The target was a RelE-family toxin, the toxic component of a toxin-antitoxin system from Actinomycetes. Its binding site spanned helices and neighbouring strands, with a patch of aromatic side chains bordered by acidic and basic ones.

Target sequence: MIRGFGFHPEARAEFFADVEWYDERELGVGARFEIAVREAIDAAVDSPDSWGVWPGWERSPAVRSKRVNGFPYRVVYFVTGEQLAVVAIAYAKRRPGYWRERINP

The starting design was a helical minibinder of 86 residues: MSLNEEEVRKMVREIIKLGQDESKSEEEIAKDMEDIVREVLENSDLSDKEFLKIVLEEMDKAGLYGNDRGVFAFMKAKRDVKKQLQ

This is the structural model for those sequences.
Amino acid sequence: MIRGFGFHPEARAEFFADVEWYDERELGVGARFEIAVREAIDAAVDSPDSWGVWPGWERSPAVRSKRVNGFPYRVVYFVTGEQLAVVAIAYAKRRPGYWRERINP
Amino acid sequence: MSLNEEEVRKMVREIIKLGQDESKSEEEIAKDMEDIVREVLENSDLSDKEFLKIVLEEMDKAGLYGNDRGVFAFMKAKRDVKKQLQ
């Protein structure tokens, strides 16, 4: 049973930067992004095995992603113990798998 | 008159401590954070980007990876305080 979630430090930095970026562009959009990201995290916490495995990822732990509805981002995560570990808030145009080094044994 | 970096970091550590209160909802935590966030925004020369960098650094030092509800509470508090100050 998943009991909580945590951000990798670089994923947290991505989240803060993207919220600020949206807030600088249009009032209210950063708030919508925050909500959408949280909903994606909650969906992953509620059903951690329901979302797609990252294509070509064959190592442990399994890495999965959940679409951030309404925004071109995915929450990239894995499960460790009873925690969901968010390793990226991945913008669709970033190099696929750029977060790979954040998965440390 | 302006808060220096170490005073801001001390205040940020208080924000992080508030974010770890498992007895409260995220909304209650965000409300608790507002006075501290307001103090920083009104009394420091930091840009938003510089403030967020300090928050990120202090969160990393605290090693708080198990319950990051405080991240969302902080972002809500900051947004709400900025609206109040406009």

All structures and effects on binding described here were computed, and none was measured. Each variant was made from the running best, which at first was the starting design.

Relative to the running best, V71W with R79F greatly weakened the predicted association with the target. Both positions lay in binder helix 4, where V71 had nestled among target F7, R12, F15 and F16, and R79 had formed salt bridges with target D23 and E34. The variant could not be placed reliably on the target. Tryptophan may have been too large for the valine's space, and phenylalanine could not pair with acids, but the two effects were not separated. Both edits were dropped.

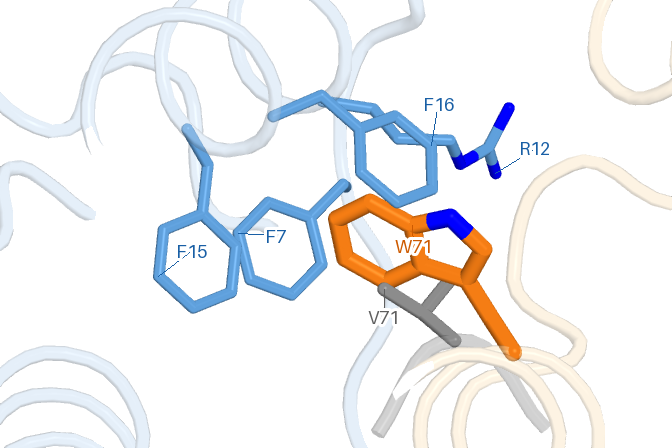
Binder edit V71W is shown with the old side chain in gray, the new one in orange, and target F7, R12, F15 and F16 in blue. Throughout, dashed lines are the polar contacts of just the one model drawn; the discussion ignores those that don't recur across predictions.

E57D in helix 3 of the binder, together with Y65L in the following loop, left predicted binding about as it was. Position 57 made no lasting contact with either acid in place. Y65 had rested against target P9 and shared a backbone hydrogen bond with target G6, whereas leucine only grazed target F7, H8 and R12. The tyrosine seemed to contribute little in this pose, and the starting design was retained.

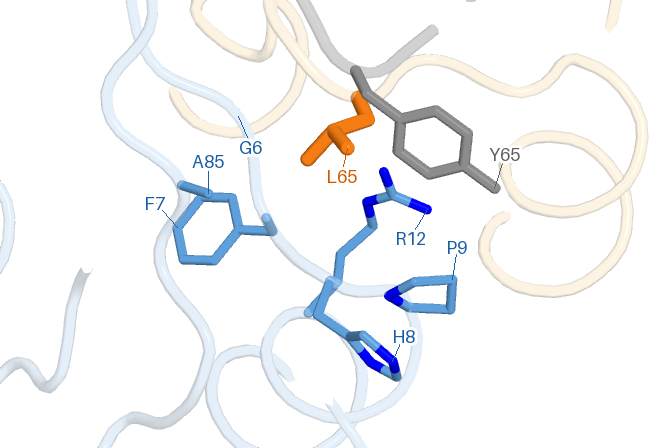
Binder edit Y65L is shown with target G6, F7, H8, P9, R12 and A85.

In this binder, D68V with R79N reduced computed binding. Valine at loop position 68 still lay along target F5, G6 and F7, but lost the aspartate's hydrogen bonds to that backbone and its salt bridge with target R12. Asparagine at 79 offered a hydrogen bond to target E34 in place of the arginine's salt bridges. Either loss of charge pairing could have been responsible, and neither edit was kept.

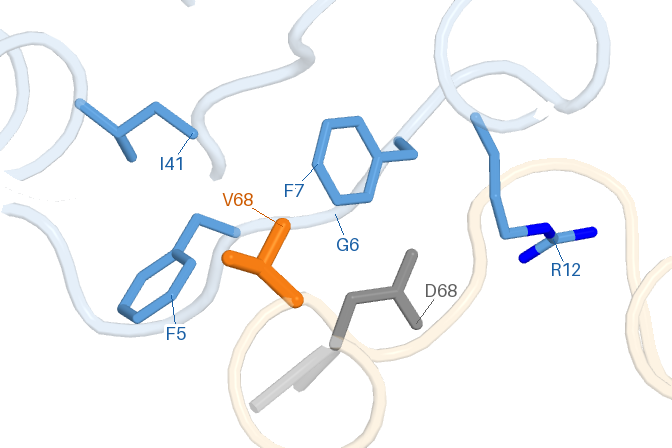
Binder edit D68V is shown with target F5, G6, F7, R12 and I41.

Predicted binding by the variant carrying V55W and G66D trailed far behind that of the running best. Tryptophan in helix 3 met target F16 as valine had, and the loop aspartate, like the glycine, only skimmed the target. Elsewhere, binder D68 lost its packing against target F5, binder V71 parted from target F7, and binder R79 from target D23. Added bulk or a less flexible loop may have shifted the binder, and the pair was discarded.

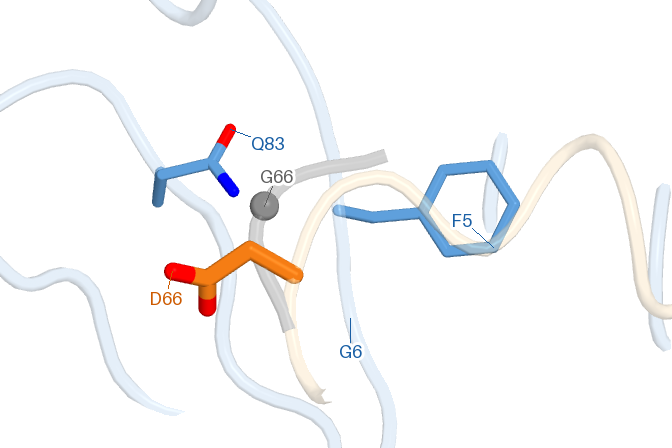
Binder edit G66D is shown with target F5, G6 and Q83.

When the binder took on F74H, its modelled engagement with the target was impaired. The helix 4 phenylalanine had leaned on target F16, which the smaller, more polar histidine hardly reached. The backbone of binder L64 gained a hydrogen bond to target R12, but other contacts were lost, including binder V55 with target F16 and binder R79 with target D23. Hydrophobic cover here probably steadied the wider interface, and F74 stayed.

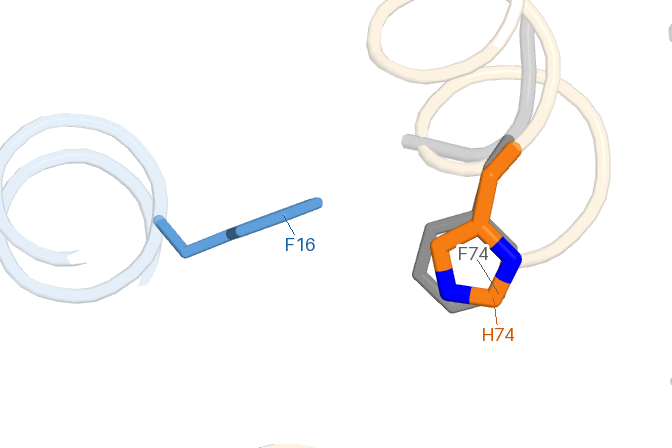
Binder edit F74H is shown with target F16.

Compared with the running best, N67T did not appreciably alter the predicted association. This loop asparagine had only brushed target F5 and Q83, and threonine found no regular partner. There was apparently little to lose at this position, and the edit was not carried forward.

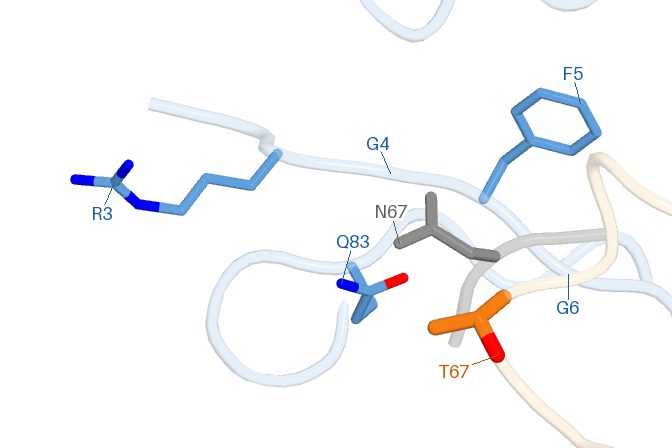
Binder edit N67T is shown with target R3, G4, F5, G6 and Q83.

The helix 4 edit M75L strengthened predicted binding to the target. Methionine had touched target F16 and V19, while leucine kept F16, gave up V19 and reached target F15 and E34. A branched, less flexible hydrophobic side chain plausibly sat more snugly beside the adjacent phenylalanines. This variant became the running best.

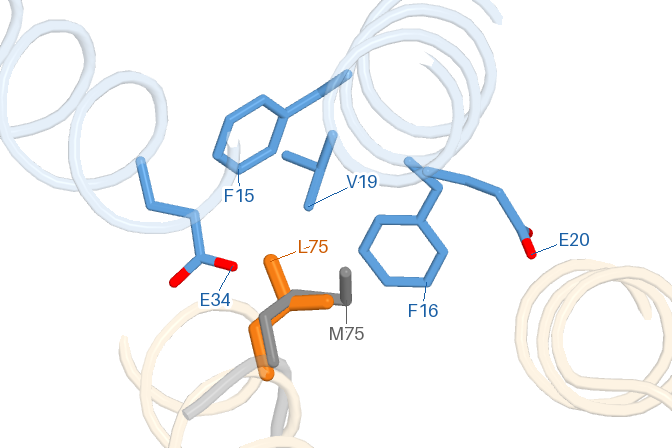
Binder edit M75L is shown with target F15, F16, V19, E20 and E34.

On that background, L52P with M59E sharply reduced modelled binding. Within helix 3, proline kept the leucine's contact with target F16 but lost target E20, and glutamate added a salt bridge to target R12, which methionine had simply lain against. Binder K78 also gained a salt bridge with target E20, so the contacts alone explained the drop poorly. Proline lacks the amide hydrogen that helical bonding needs and may have distorted the helix, although it was not tested alone. Both edits were rejected.

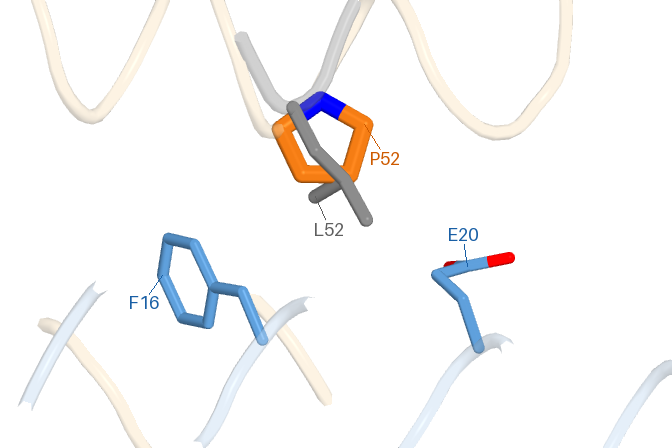
Binder edit L52P is shown with target F16 and E20.

Computed binding by the D60Y variant resembled that of the running best. This helix 3 position traded a salt bridge with target R12 for packing against target P9, and binder R79 settled against target E34. The gains and the loss may have balanced, and D60 remained.

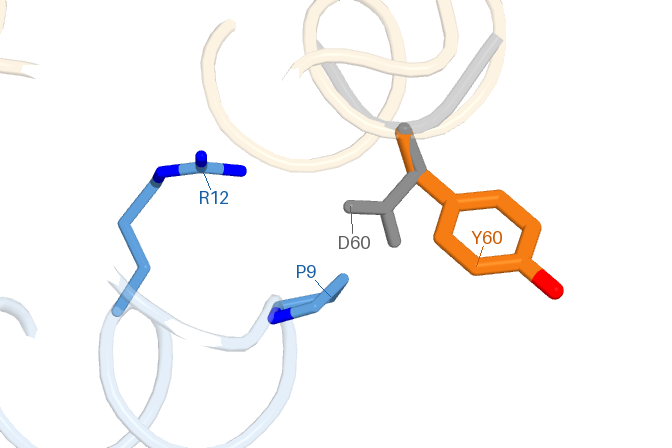
Binder edit D60Y is shown with target P9 and R12.

With D48N in the binder, predicted engagement was preserved. The aspartate in helix 3 had sat near the similarly charged target E20, and asparagine replaced that mismatch with a hydrogen bond. The better local chemistry brought no clear benefit, so the running best was unchanged.

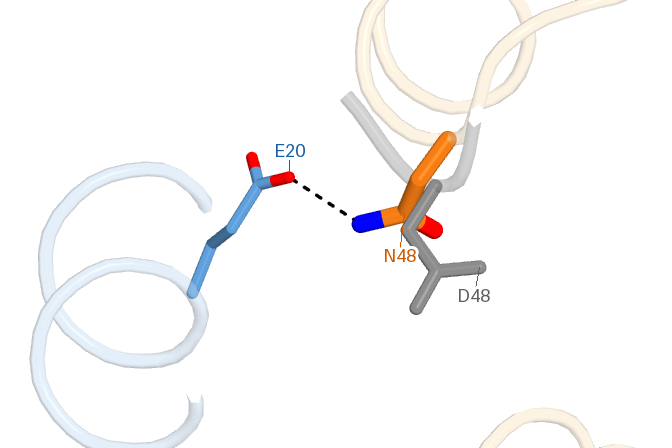
Binder edit D48N is shown with target E20.

Relative to the running best, R79I greatly weakened the modelled association. Isoleucine maintained contact with target A31 but could not form salt bridges with target D23 and E34, and a new contact between binder F72 and target E34 did not compensate. Made alone, this edit pointed to the arginine's charge and reach as important, something the earlier paired edits could only suggest. R79 was retained.

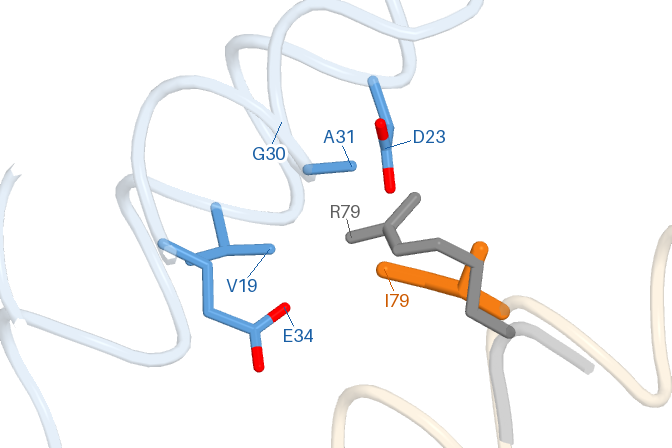
Binder edit R79I is shown with target V19, D23, G30, A31 and E34.

The helix 3 edit D48H left predicted binding much as it was. Histidine removed the negative charge near target E20 without making a stable contact itself. Binder G66 gained a backbone hydrogen bond with target G6 and binder K78 a salt bridge with target E20, while binder V55 drew away from target F16. Relieving the repulsion again seemed insufficient, and the edit was set aside.

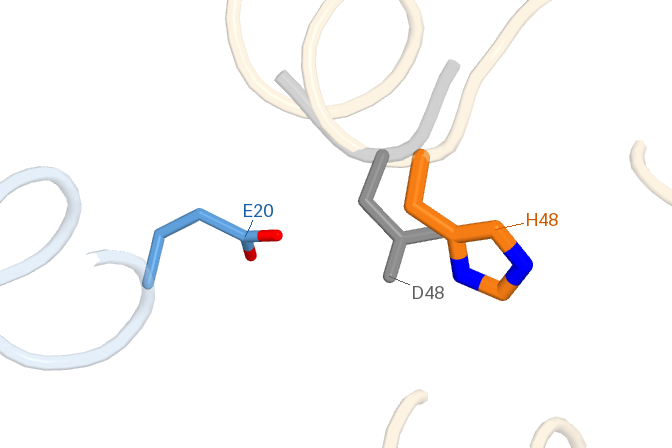
Binder edit D48H is shown with target E20.

In this binder, L64P boosted computed binding. The backbone of the loop leucine had formed a hydrogen bond with target R12, whereas proline rested on target P9. Next door, binder Y65 gained backbone hydrogen bonds with target F7 and Q83 and came to lie against target F78. Proline restricts backbone rotation, and here it probably held the loop in a shape suited to the target's strands. L64P joined M75L in the running best.

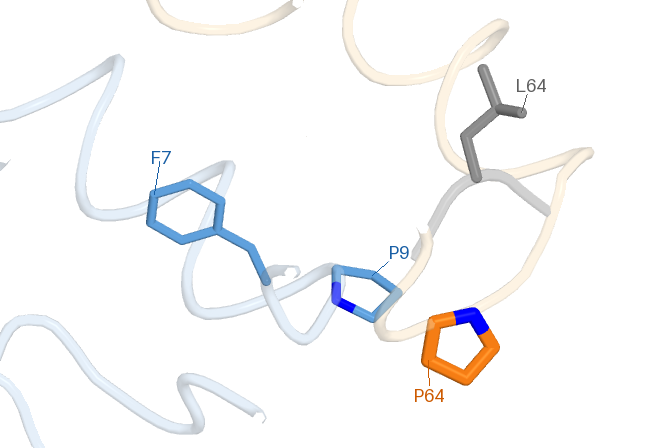
Binder edit L64P is shown with target F7 and P9, with the old binder laid onto the new pose.

Predicted binding by the G66T variant was similar to that of the new running best. The glycine's backbone hydrogen bond to target Q83 gave way to glancing contacts with target F5, G6, F7, R12 and Q83. That bond appeared dispensable, but threonine offered no advantage and was not kept.

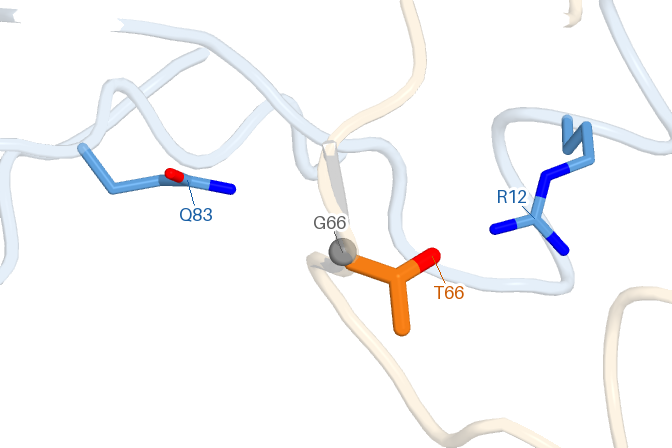
Binder edit G66T is shown with target R12 and Q83.

When the binder took on R79I again, now alongside P64, its expected engagement was severely impaired. As before, contact with target A31 survived and the salt bridges to target D23 and E34 disappeared. The added loop contacts evidently could not stand in for that charge pairing, and the arginine stayed.

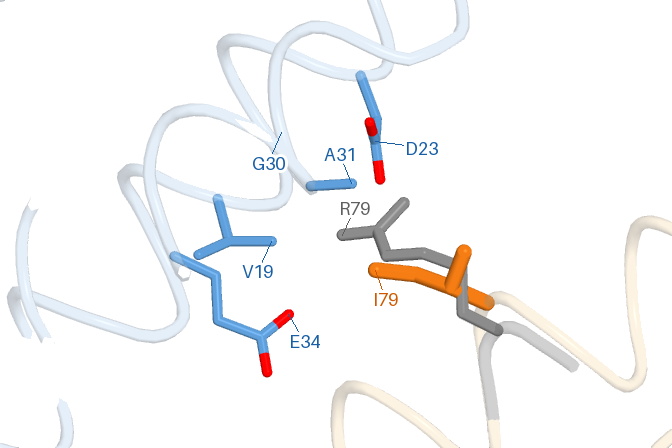
Binder edit R79I is shown with target V19, D23, G30, A31 and E34.

Against the running best, E26P did not noticeably alter the predicted association. The helix 2 glutamate had formed a salt bridge with target R38, and proline made no persistent contact. This salt bridge seemed to matter far less than those of binder R79. The edit was not adopted.

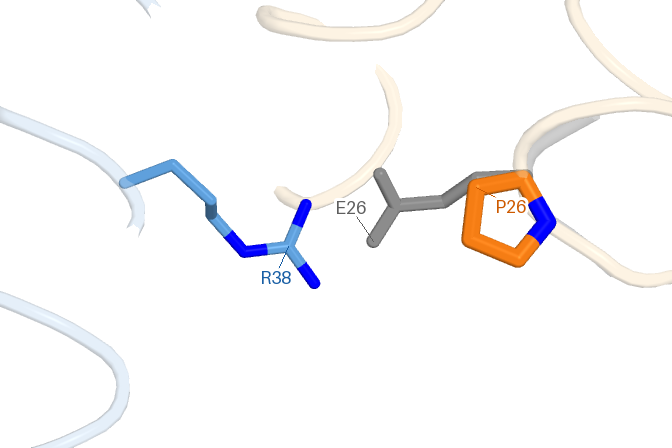
Binder edit E26P is shown with target R38.

The paired helix 3 edits D48N and L52D strengthened predicted binding to the target. Asparagine replaced the repulsion from target E20 with a hydrogen bond and close packing. Aspartate at 52 still touched target F16, as leucine had, but put a negative charge of its own near target E20, so the contacts did not fully explain the gain. D48N alone had been neutral before P64 was present, and L52D was never tried alone, so neither could take sole credit. Both were kept.

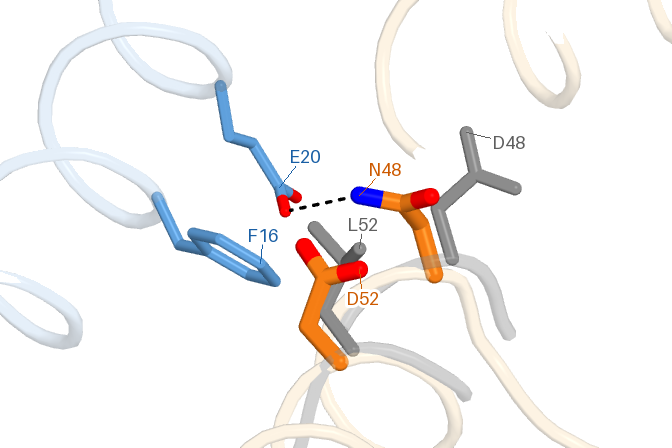
Binder edits L52D and D48N are shown with target F16 and E20.

The best design overall carried D48N, L52D, L64P and M75L. Its interface was modelled with confidence, and its predicted binding far surpassed that of the starting design.

Final sequence: MSLNEEEVRKMVREIIKLGQDESKSEEEIAKDMEDIVREVLENSDLSNKEFDKIVLEEMDKAGPYGNDRGVFAFLKAKRDVKKQLQ

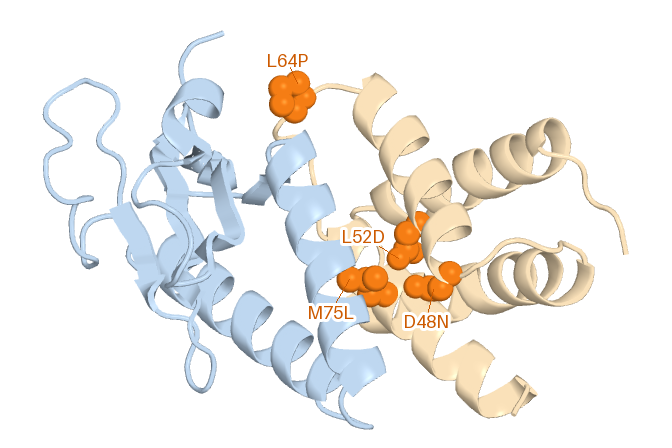
The whole final complex is shown with the target in pale blue, the binder in pale orange, and the side chains that differ from the start as orange spheres.

Taken together, the predictions favored a binder that covered target F7, F15 and F16 with closely fitting hydrophobic side chains. Helix 4 supplied V71, F72, F74 and L75, supported by V55 and L56 from helix 3, and leucine was preferred to methionine at 75. Beside this patch, the clearest need was for arginine at binder position 79 to pair with target D23 and E34. Aspartate at binder position 68, linking target R12 with the strand backbone, also seemed worth keeping, though it was never edited alone. The predictions further favored proline at binder position 64, with Y65 lying against the target's strands, and the binder pair N48 and D52 near target E20.

The predictions disfavored removing the charge at binder position 79 or placing histidine at 74. Tryptophan at 55 or 71, aspartate at 66, valine at 68, proline at 52 and glutamate at 59 were also suspect, though each was seen only in a pair. Binder positions 26, 57, 60 and 67 tolerated the edits tried with little predicted effect, so a salt bridge or hydrogen bond in a model was not enough to show that a position carried the interface.